The target was a pyridoxamine 5'-phosphate oxidase family protein from Mycobacterium ostraviense. The binding site spanned several strands, their adjoining loops and a neighbouring helical region.

Target sequence: MLSGSTALLAYNGHDGLPRVVPVGFYWTGDRIVVSTAPTSPKAHALSRRPQVALTIDTGSAPEEAKALLVRGLATLQTVDGVTDEYLAAARRSMDEPQLAEFEHNVRSTYKQMVRISIEPGAGRGFMTLAPAGYRCSSRT

Starting minibinder (71 residues): SRYVHRHMDLMDAMALLMKLNAPNEVPGLFQRLREKLRKSPDGKSATVDVKVGKRTVRFTATRDGVTMEVQ

Co-folded model of the target and the binder:
Amino acid sequence: MLSGSTALLAYNGHDGLPRVVPVGFYWTGDRIVVSTAPTSPKAHALSRRPQVALTIDTGSAPEEAKALLVRGLATLQTVDGVTDEYLAAARRSMDEPQLAEFEHNVRSTYKQMVRISIEPGAGRGFMTLAPAGYRCSSRT
Amino acid sequence: SRYVHRHMDLMDAMALLMKLNAPNEVPGLFQRLREKLRKSPDGKSATVDVKVGKRTVRFTATRDGVTMEVQ
Repeated sequence: MLSGSTALLAYNGHDGLPRVVPVGFYWTGDRIVVSTAPTSPKAHALSRRPQVALTIDTGSAPEEAKALLVRGLATLQTVDGVTDEYLAAARRSMDEPQLAEFEHNVRSTYKQMVRISIEPGAGRGFMTLAPAGYRCSSRT
Repeated sequence: SRYVHRHMDLMDAMALLMKLNAPNEVPGLFQRLREKLRKSPDGKSATVDVKVGKRTVRFTATRDGVTMEVQ
């Protein structure tokens, strides 16, 4: 699951209301990194309201679906150029020659990125695996 | 409906296409949207259609962000 490349990110918008967006991510071994444009609404909002939740799922078929549930606090860092984590995620997802073309175009488009780091255990955060299907019975 | 927050940025649109299990289409979508925006006067809007299985998914980019529609 952490070797995947996409997640759904929940955060509080600039108006205090919830947002959910699809994001690319990279797992470094101890944190989840989401890279975004400096002008992104999520970058602005998270600088003020850093609480996040993510779901990462296998997603391909209902019988194989599992979800990794993550809560934590976002830490933001502006990086010159394209983050290493964005390119690492791309390398997992694409083959040549498409990968080289994409990397070139992304570097020509973004002269800065914002690295959003989420440590699942920081603050009152956690990371847990939830089974697919119904577990919303009275057993909880 | 007038949901301003329904727009996503270009990087979010790429992630969405990957979640739709169409990673092969990501580089082409990124490049085509960028080229269409550069060629549009004032960069007002650009539309790119992507086949995902039997369906066509339309991405529209403006300076307010990107929207997606299944055709």

Nothing was measured experimentally; all structures and effects on binding were computed predictions.

In the starting model, the binder's first helix placed Met11 against target Ser35, Thr36, Tyr86, Tyr110 and Met113, while binder Asp9 and Asp12 formed salt bridges with target Lys42. The second helix laid Val26, Pro27 and Phe30 along the target surface between Met94 and Tyr110. Each variant was made from, and compared with, the best design so far, termed the working design.

## Variant 1

For the D9Y/A15E/P23L variant, predicted binding was far worse, and the starting design was retained. No reliable pose emerged. Binder Asp9 had hydrogen-bonded to target Thr36 and Ser40 and paired with target Lys42, a charge interaction that tyrosine cannot supply. Glutamate at position 15 may also have been too large and polar for target Pro22 and Val23.

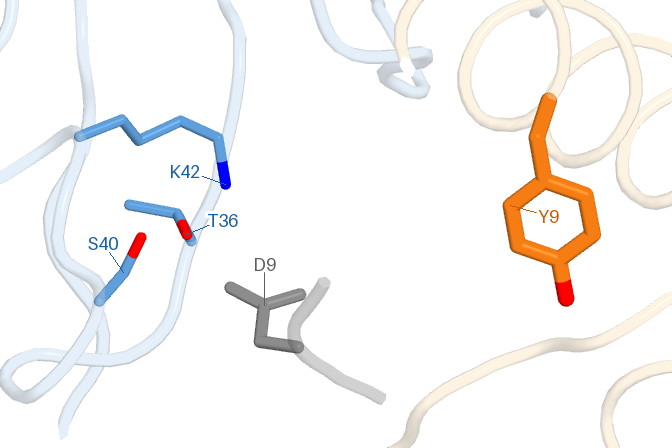
D9Y overlaid on the earlier pose near target Thr36, Ser40 and Lys42, with the old side chain gray, the new one orange and target residues blue. Here and below, any dashes link polar atoms that lie close in one sampled model; the text follows the consensus of the predictions, so the two can differ.

## Variant 2

What M18Q/K19S/Q31R did to predicted binding was strengthen it, and this became the working design. Binder Met18 had rested against target Ser93, whereas glutamine hydrogen-bonded to target Ser5 and Ser93 and touched Thr6. Position 19 traded contact with target Leu8 and a salt bridge to Asp57 for packing against Thr6. Binder Arg31 replaced a scarcely engaged glutamine and paired with target Glu101. The new polar interactions plausibly outweighed the losses.

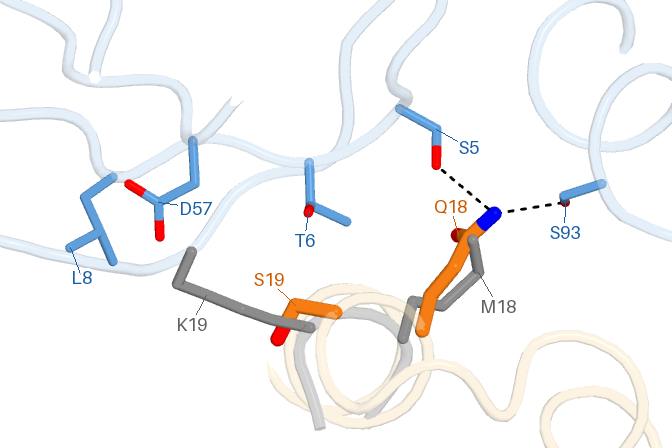
M18Q/K19S with target Ser5, Thr6, Leu8, Asp57 and Ser93.

## Variant 3

Computed against the working design, Q18M/R31Q was negative for binding and was discarded. Binder Met18 lay against target Ala90, Ser93 and Met94, but the glutamine's hydrogen bonds were gone, as was the bridge to target Glu101. Because binder Ser19 remained, this reversal suggested that Gln18, Arg31 or both had contributed to the preceding gain.

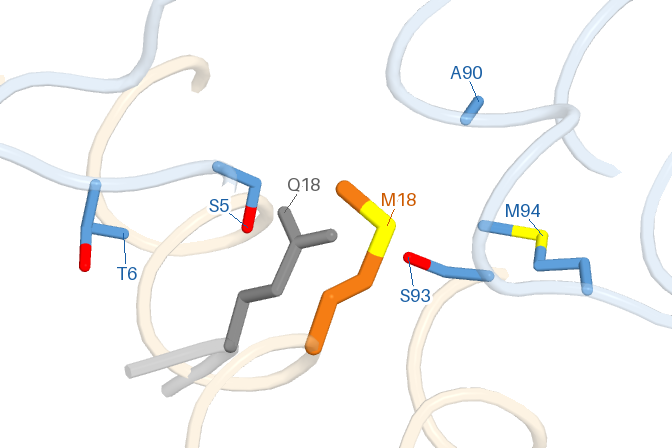
Q18M with target Ser5, Thr6, Ala90, Ser93 and Met94.

## Variant 4

The Q18L/P23L/V26Y variant was dropped, with far worse predicted binding and no dependable pose. Leucine could not reproduce the hydrogen bonds of binder Gln18. Larger side chains may also have crowded the start of the second helix, where Pro23 had met target Ser93 and Val26 had met target Met94 and Phe102.

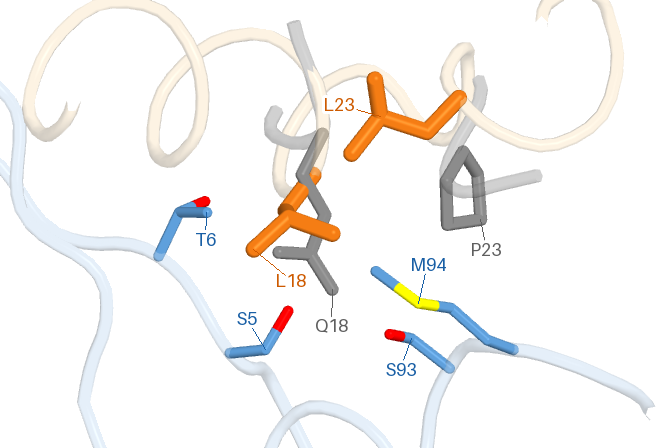
Q18L/P23L overlaid on the earlier pose near target Ser5, Thr6, Ser93 and Met94.

## Variant 5

For D12I/N24M/R34L, the modelled interface was far worse, and the variant was rejected. Its placement was uncertain. Hydrophobic residues could preserve neither the salt bridge from binder Asp12 to target Lys42 nor the hydrogen bond from binder Asn24 to the backbone of target Asp95. Binder Arg34, which had leaned on target Thr109, changed too, so the cause was not isolated.

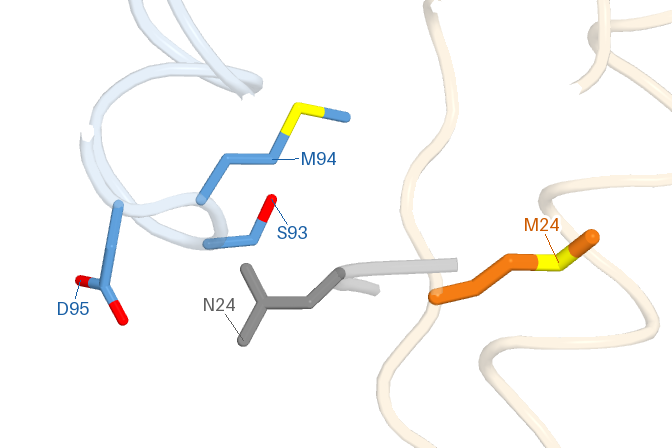
N24M overlaid on the earlier pose near target Ser93, Met94 and Asp95.

## Variant 6

The predicted effect of D9N/M11A/P23A was to weaken binding greatly, so the working design stood. No credible pose was found. Alanine probably left empty the pocket that binder Met11 had filled beside target Tyr86, Tyr110 and Met113. Asparagine also removed a charge facing target Lys42, and alanine replaced the rigid proline beside target Ser93.

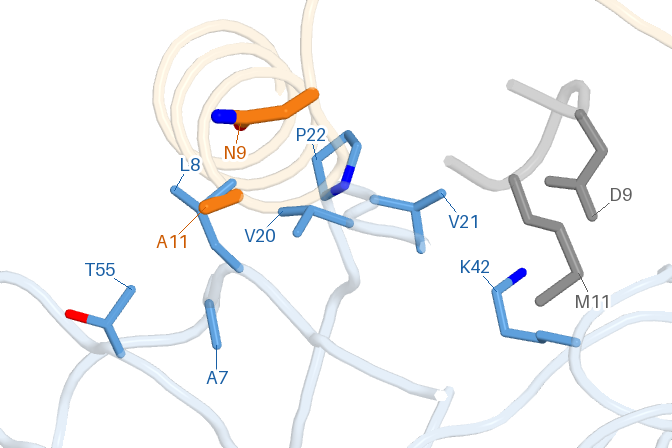
D9N/M11A overlaid on the earlier pose, with target residues including Val21, Pro22 and Lys42.

## Variant 7

Relative to the working design, P23A/R31Q was computed to bind worse and was set aside. Binder Ala23 kept the proline's contact with target Ser93, but position 31 exchanged its salt bridge to target Glu101 for a hydrogen bond to Asn105. Binder Gln18, although unchanged, lost both hydrogen bonds. Either polar loss could have accounted for the decline.

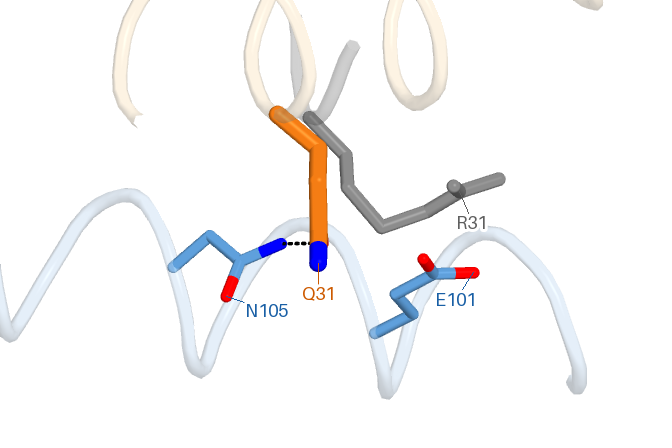
R31Q with target Glu101 and Asn105.

## Variant 8

The Q18L/F30R/R31G variant was discarded because predicted binding was worse. The pose shifted, and binder Leu18 lay against target Ala89 and Ala90 without the former hydrogen bonds. Binder Phe30 had covered target Phe102, Asn105, Val106, Thr109 and Tyr110, whereas arginine only grazed Thr109, suggesting a poor match to this largely nonpolar patch. Despite some new contacts, the bridges from position 31 to target Glu101 and from binder Asp9 to target Lys42 disappeared.

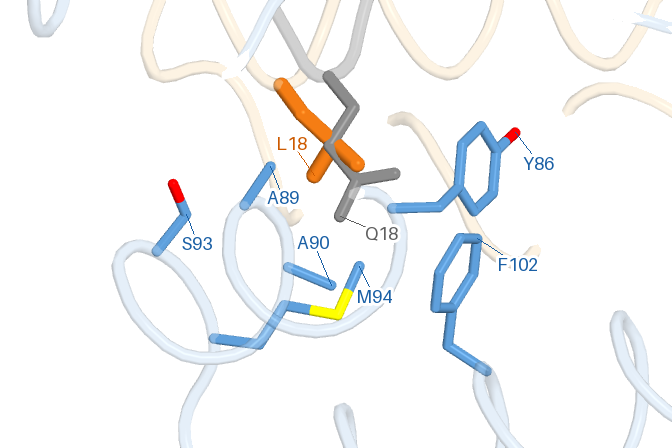
Q18L, with the old binder overlaid on the new pose, near target Ala89, Ala90 and Ser93.

## Variant 9

For the H7M/F30R variant, binding was predicted to be far worse, and neither substitution was kept. The binder could not be placed with confidence. Its His7 had only brushed target Val21, so putting a charge on the patch covered by binder Phe30 was the likelier cause. The contacts did not explain why this fared worse than variant 8.

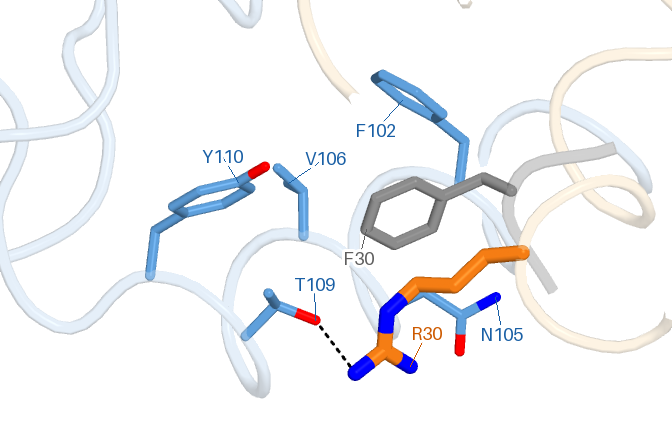
F30R with target Phe102, Asn105, Val106, Thr109 and Tyr110.

## Variant 10

What D9E/M11A/R34E did to modelled binding was weaken it sharply, and it was rejected. The pose was unresolved. Truncating binder Met11 again plausibly emptied its pocket. However, the longer acid at position 9 might have fitted target Lys42 poorly, and the charge beside target Thr109 was reversed as well.

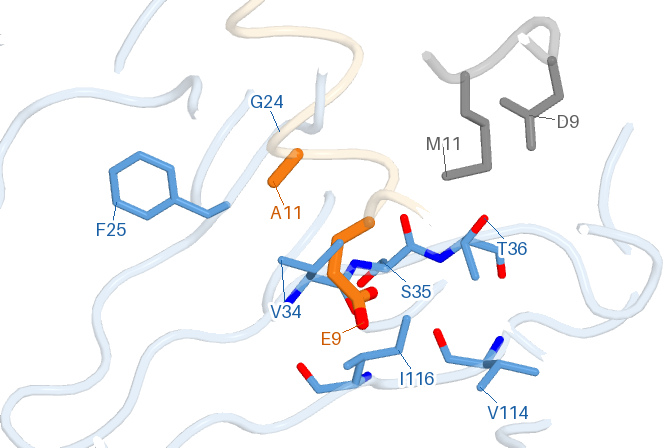
D9E/M11A overlaid on the earlier pose, with target residues including Val34, Ser35 and Thr36.

## Variant 11

Computed against the working design, D12E/F30M was strongly positive for binding and was carried forward. Binder Glu12 kept the salt bridge to target Lys42 and, with its extra methylene, also reached target Val21 and Pro22. Binder Met30 covered the phenylalanine's patch except for target Tyr110. Elsewhere, binder Met14, Ala15 and Pro27 gained contacts with target Phe102, Pro22 and Glu101, respectively, while binder Arg34 stopped packing against target Thr109. The more flexible side chains may have let both helices settle, although neither substitution was tested alone.

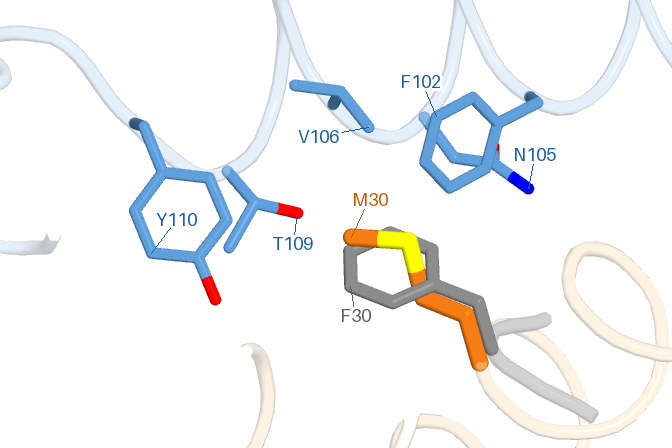
F30M with target Phe102, Asn105, Val106, Thr109 and Tyr110.

## Variant 12

The E12Q/L16I/N24H variant was dropped, as predicted binding was much poorer. No trustworthy pose remained. Glutamine retained the length of binder Glu12 but lacked its charge for target Lys42, and isoleucine changed the branching beside target Pro22. Histidine may have disrupted the hydrogen bonds from binder Asn24 to the backbone and side chain of target Asp95.

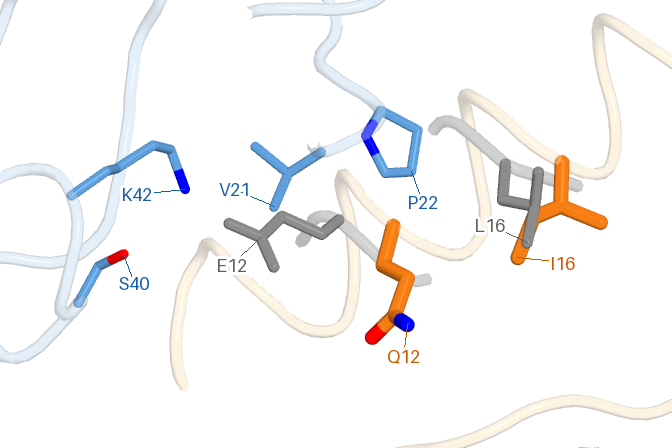
E12Q/L16I overlaid on the earlier pose near target Val21, Pro22, Ser40 and Lys42.

## Variant 13

For E12N/M14Y/R34E, the predicted interface was far weaker, and the working design was unchanged. Without a reliable pose, the causes could only be inferred. Asparagine lacked both the charge and the reach of binder Glu12, and tyrosine may have crowded target Phe102 where binder Met14 had fitted. Binder Arg34 had also been hydrogen-bonded to target Thr109.

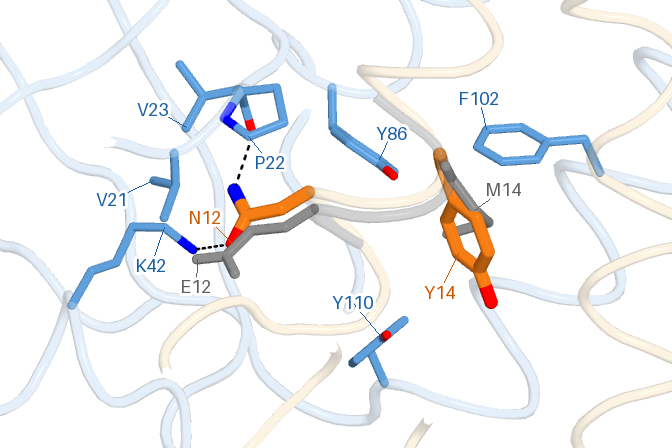
E12N/M14Y with target residues including Val21, Pro22, Lys42 and Phe102.

## Variant 14

The computed effect of M14E/N24I/R31Q was to weaken binding severely, and the variant was abandoned. It had no well-defined pose. The substitutions put a charge where binder Met14 had touched target Phe102, removed the amide that bonded to target Asp95 and neutralized the partner of target Glu101. Any of these could have been costly.

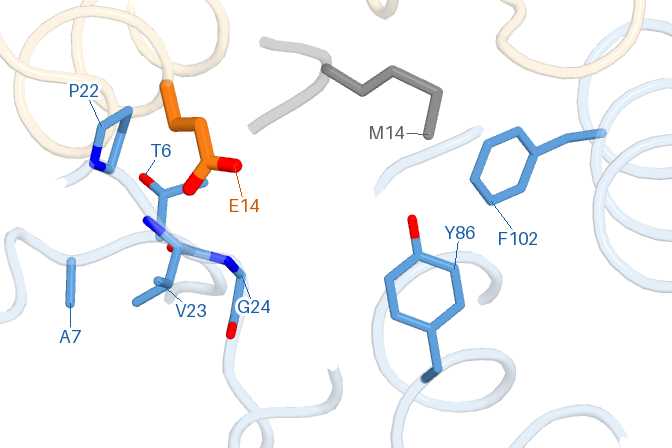
M14E overlaid on the earlier pose, with target residues including Val23, Tyr86 and Phe102.

## Variant 15

Compared with the working design, E12S/L16F/M30Y was predicted to bind far worse and was not kept. Its position on the target was uncertain. Serine could not replace the salt bridge to target Lys42, while aromatic rings added bulk near target Pro22 and Val106. Since position 30 had previously accommodated phenylalanine, a ring there was not a sufficient explanation.

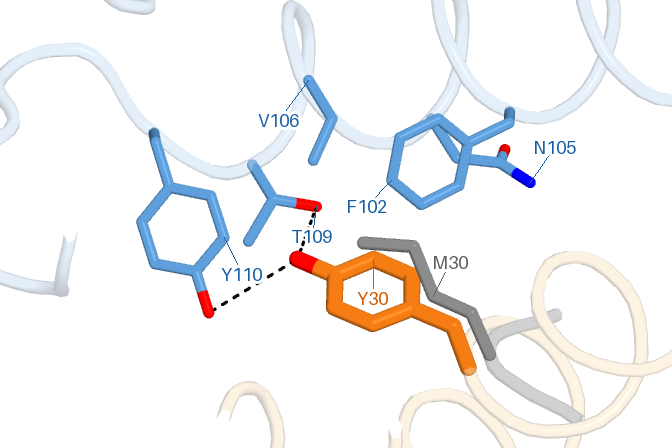
M30Y with target Phe102, Asn105, Val106, Thr109 and Tyr110.

## Variant 16

The A15V/L16A/R34V variant was rejected, with far weaker modelled binding. Binder Val15 kept the alanine's contacts with target Pro22 and Val23 and added Thr6, but the pose shifted and binder Ser19 lost that threonine. Shortening binder Leu16 left little contact with target Pro22, and position 34 lost its hydrogen bond to target Thr109. The branched valine at position 15 may have displaced the first helix.

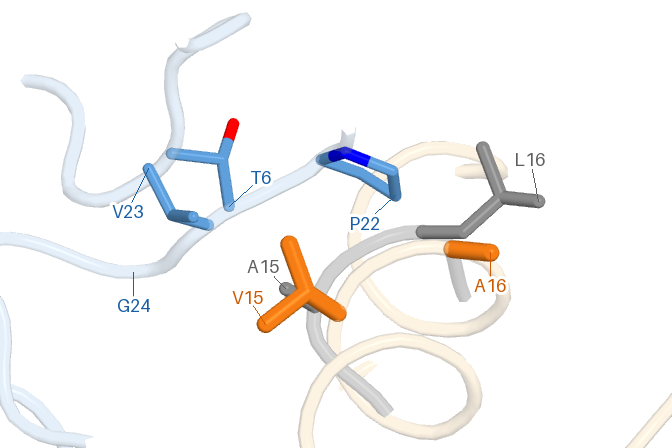
A15V/L16A with target Thr6, Pro22, Val23 and Gly24.

## Variant 17

For the L16Q/R34S/L37K variant, predicted binding was better, and it became the working design. Binder Gln16 lay against target Pro22 as leucine had. Binder Ser34 gave up the hydrogen bond to target Thr109, position 37 made no persistent contact before or after, and binder Met30 lost contact with target Phe102. The contacts therefore did not explain the gain, although polar residues may have suited the interface's edge.

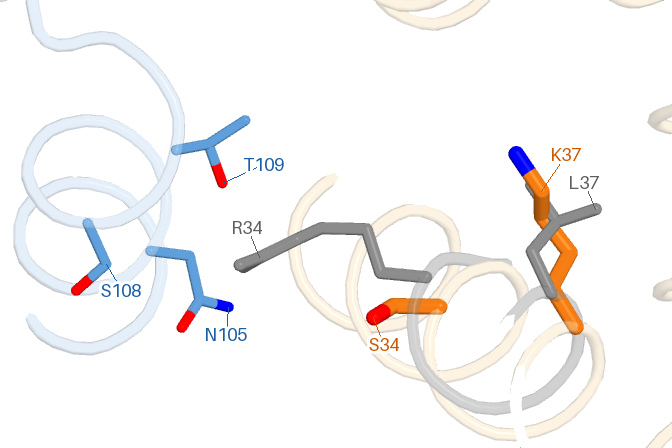
R34S/L37K with target Asn105, Ser108 and Thr109.

## Variant 18

What A15S/Q16E did to predicted binding was weaken it greatly, and it was discarded. No convincing pose was obtained. Serine introduced a hydroxyl where binder Ala15 had faced the nonpolar target residues Pro22 and Val23, and glutamate added a charge beside the same proline. Both groups may have been costly to remove from water.

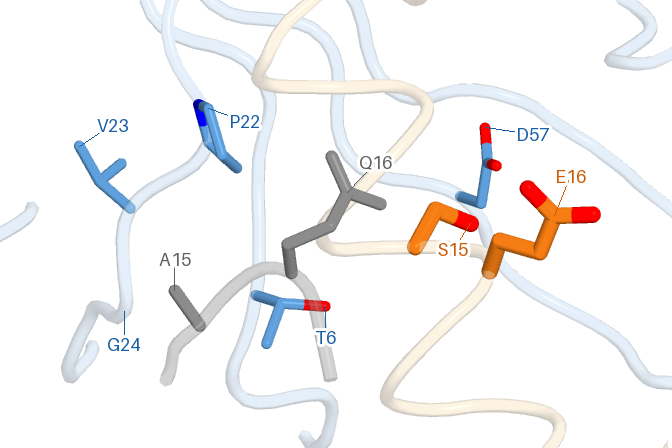
A15S/Q16E overlaid on the earlier pose, with target residues including Pro22, Val23 and Asp57.

## Variant 19

Computed against the working design, D9E/E12Q/P23R was strongly negative for binding and was dropped. The binder could not be reliably positioned. Both partners of target Lys42 had changed: binder Glu12 was neutralized, and binder Asp9, also bonded to target Ser40, was lengthened. Arginine may additionally have been too large for the proline's place against target Ser93.

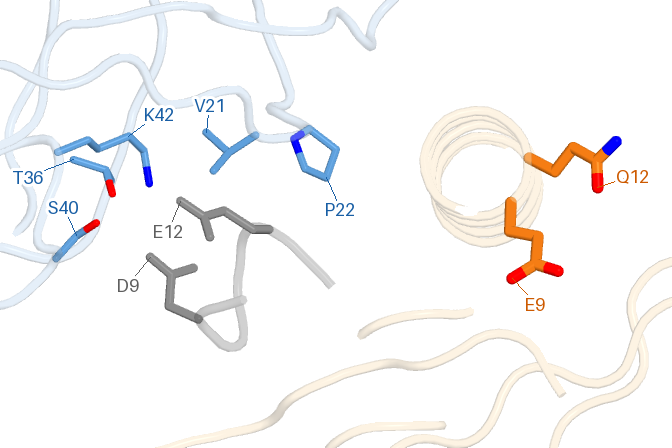
D9E/E12Q overlaid on the earlier pose near target Val21, Pro22, Thr36, Ser40 and Lys42.

## The resulting design and the target's preferences

Variant 17 was the best design overall, with far better predicted binding than the starting design, from which it differed by D12E/L16Q/M18Q/K19S/F30M/Q31R/R34S/L37K.

Final sequence: SRYVHRHMDLMEAMAQLQSLNAPNEVPGLMRRLSEKKRKSPDGKSATVDVKVGKRTVRFTATRDGVTMEVQ

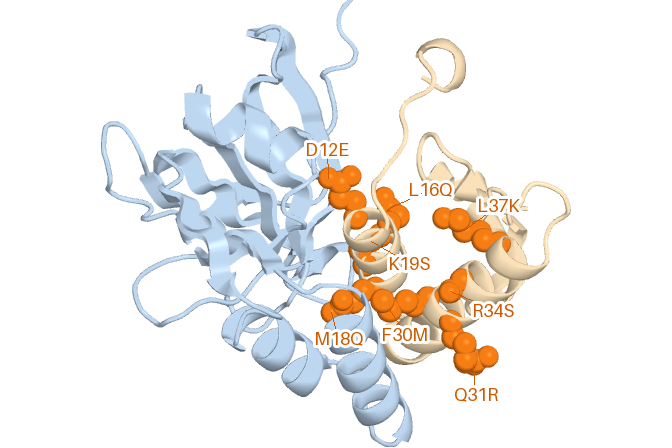
The final complex, with the target pale blue, the binder pale orange and side chains that differ from the start as orange spheres.

The final complex was modelled with confidence, although binder Arg6 lay near the like-charged target Arg19. Because substitutions were always made in groups, preferences at individual positions remained inferences.

In and just before the binder's first helix, the predictions favored two acids facing target Lys42: aspartate at position 9 and glutamate at 12. They also favored methionine at 11 for the pocket beside target Tyr86 and Tyr110, methionine at 14 against target Phe102, and a small, nonpolar alanine at 15 against target Pro22 and Val23. Glutamine at 18 supplied hydrogen bonds to target Ser5 and Ser93.

Along the second helix, the favored designs kept compact Pro23, Val26 and Pro27 against the target surface around Ser93, Met94 and Phe102. They had asparagine at 24 for target Asp95, a flexible hydrophobic methionine at 30 against target Val106, and arginine at 31 for target Glu101. Positions 16, 34 and 37 accepted polar residues, and the contact from 34 was dispensable. The predictions disfavored combinations that neutralized the salt bridges to target Lys42 or Glu101, truncated binder Met11, replaced binder Pro23 or Asn24, enlarged binder Ala15, or placed a charge at position 14 or 30.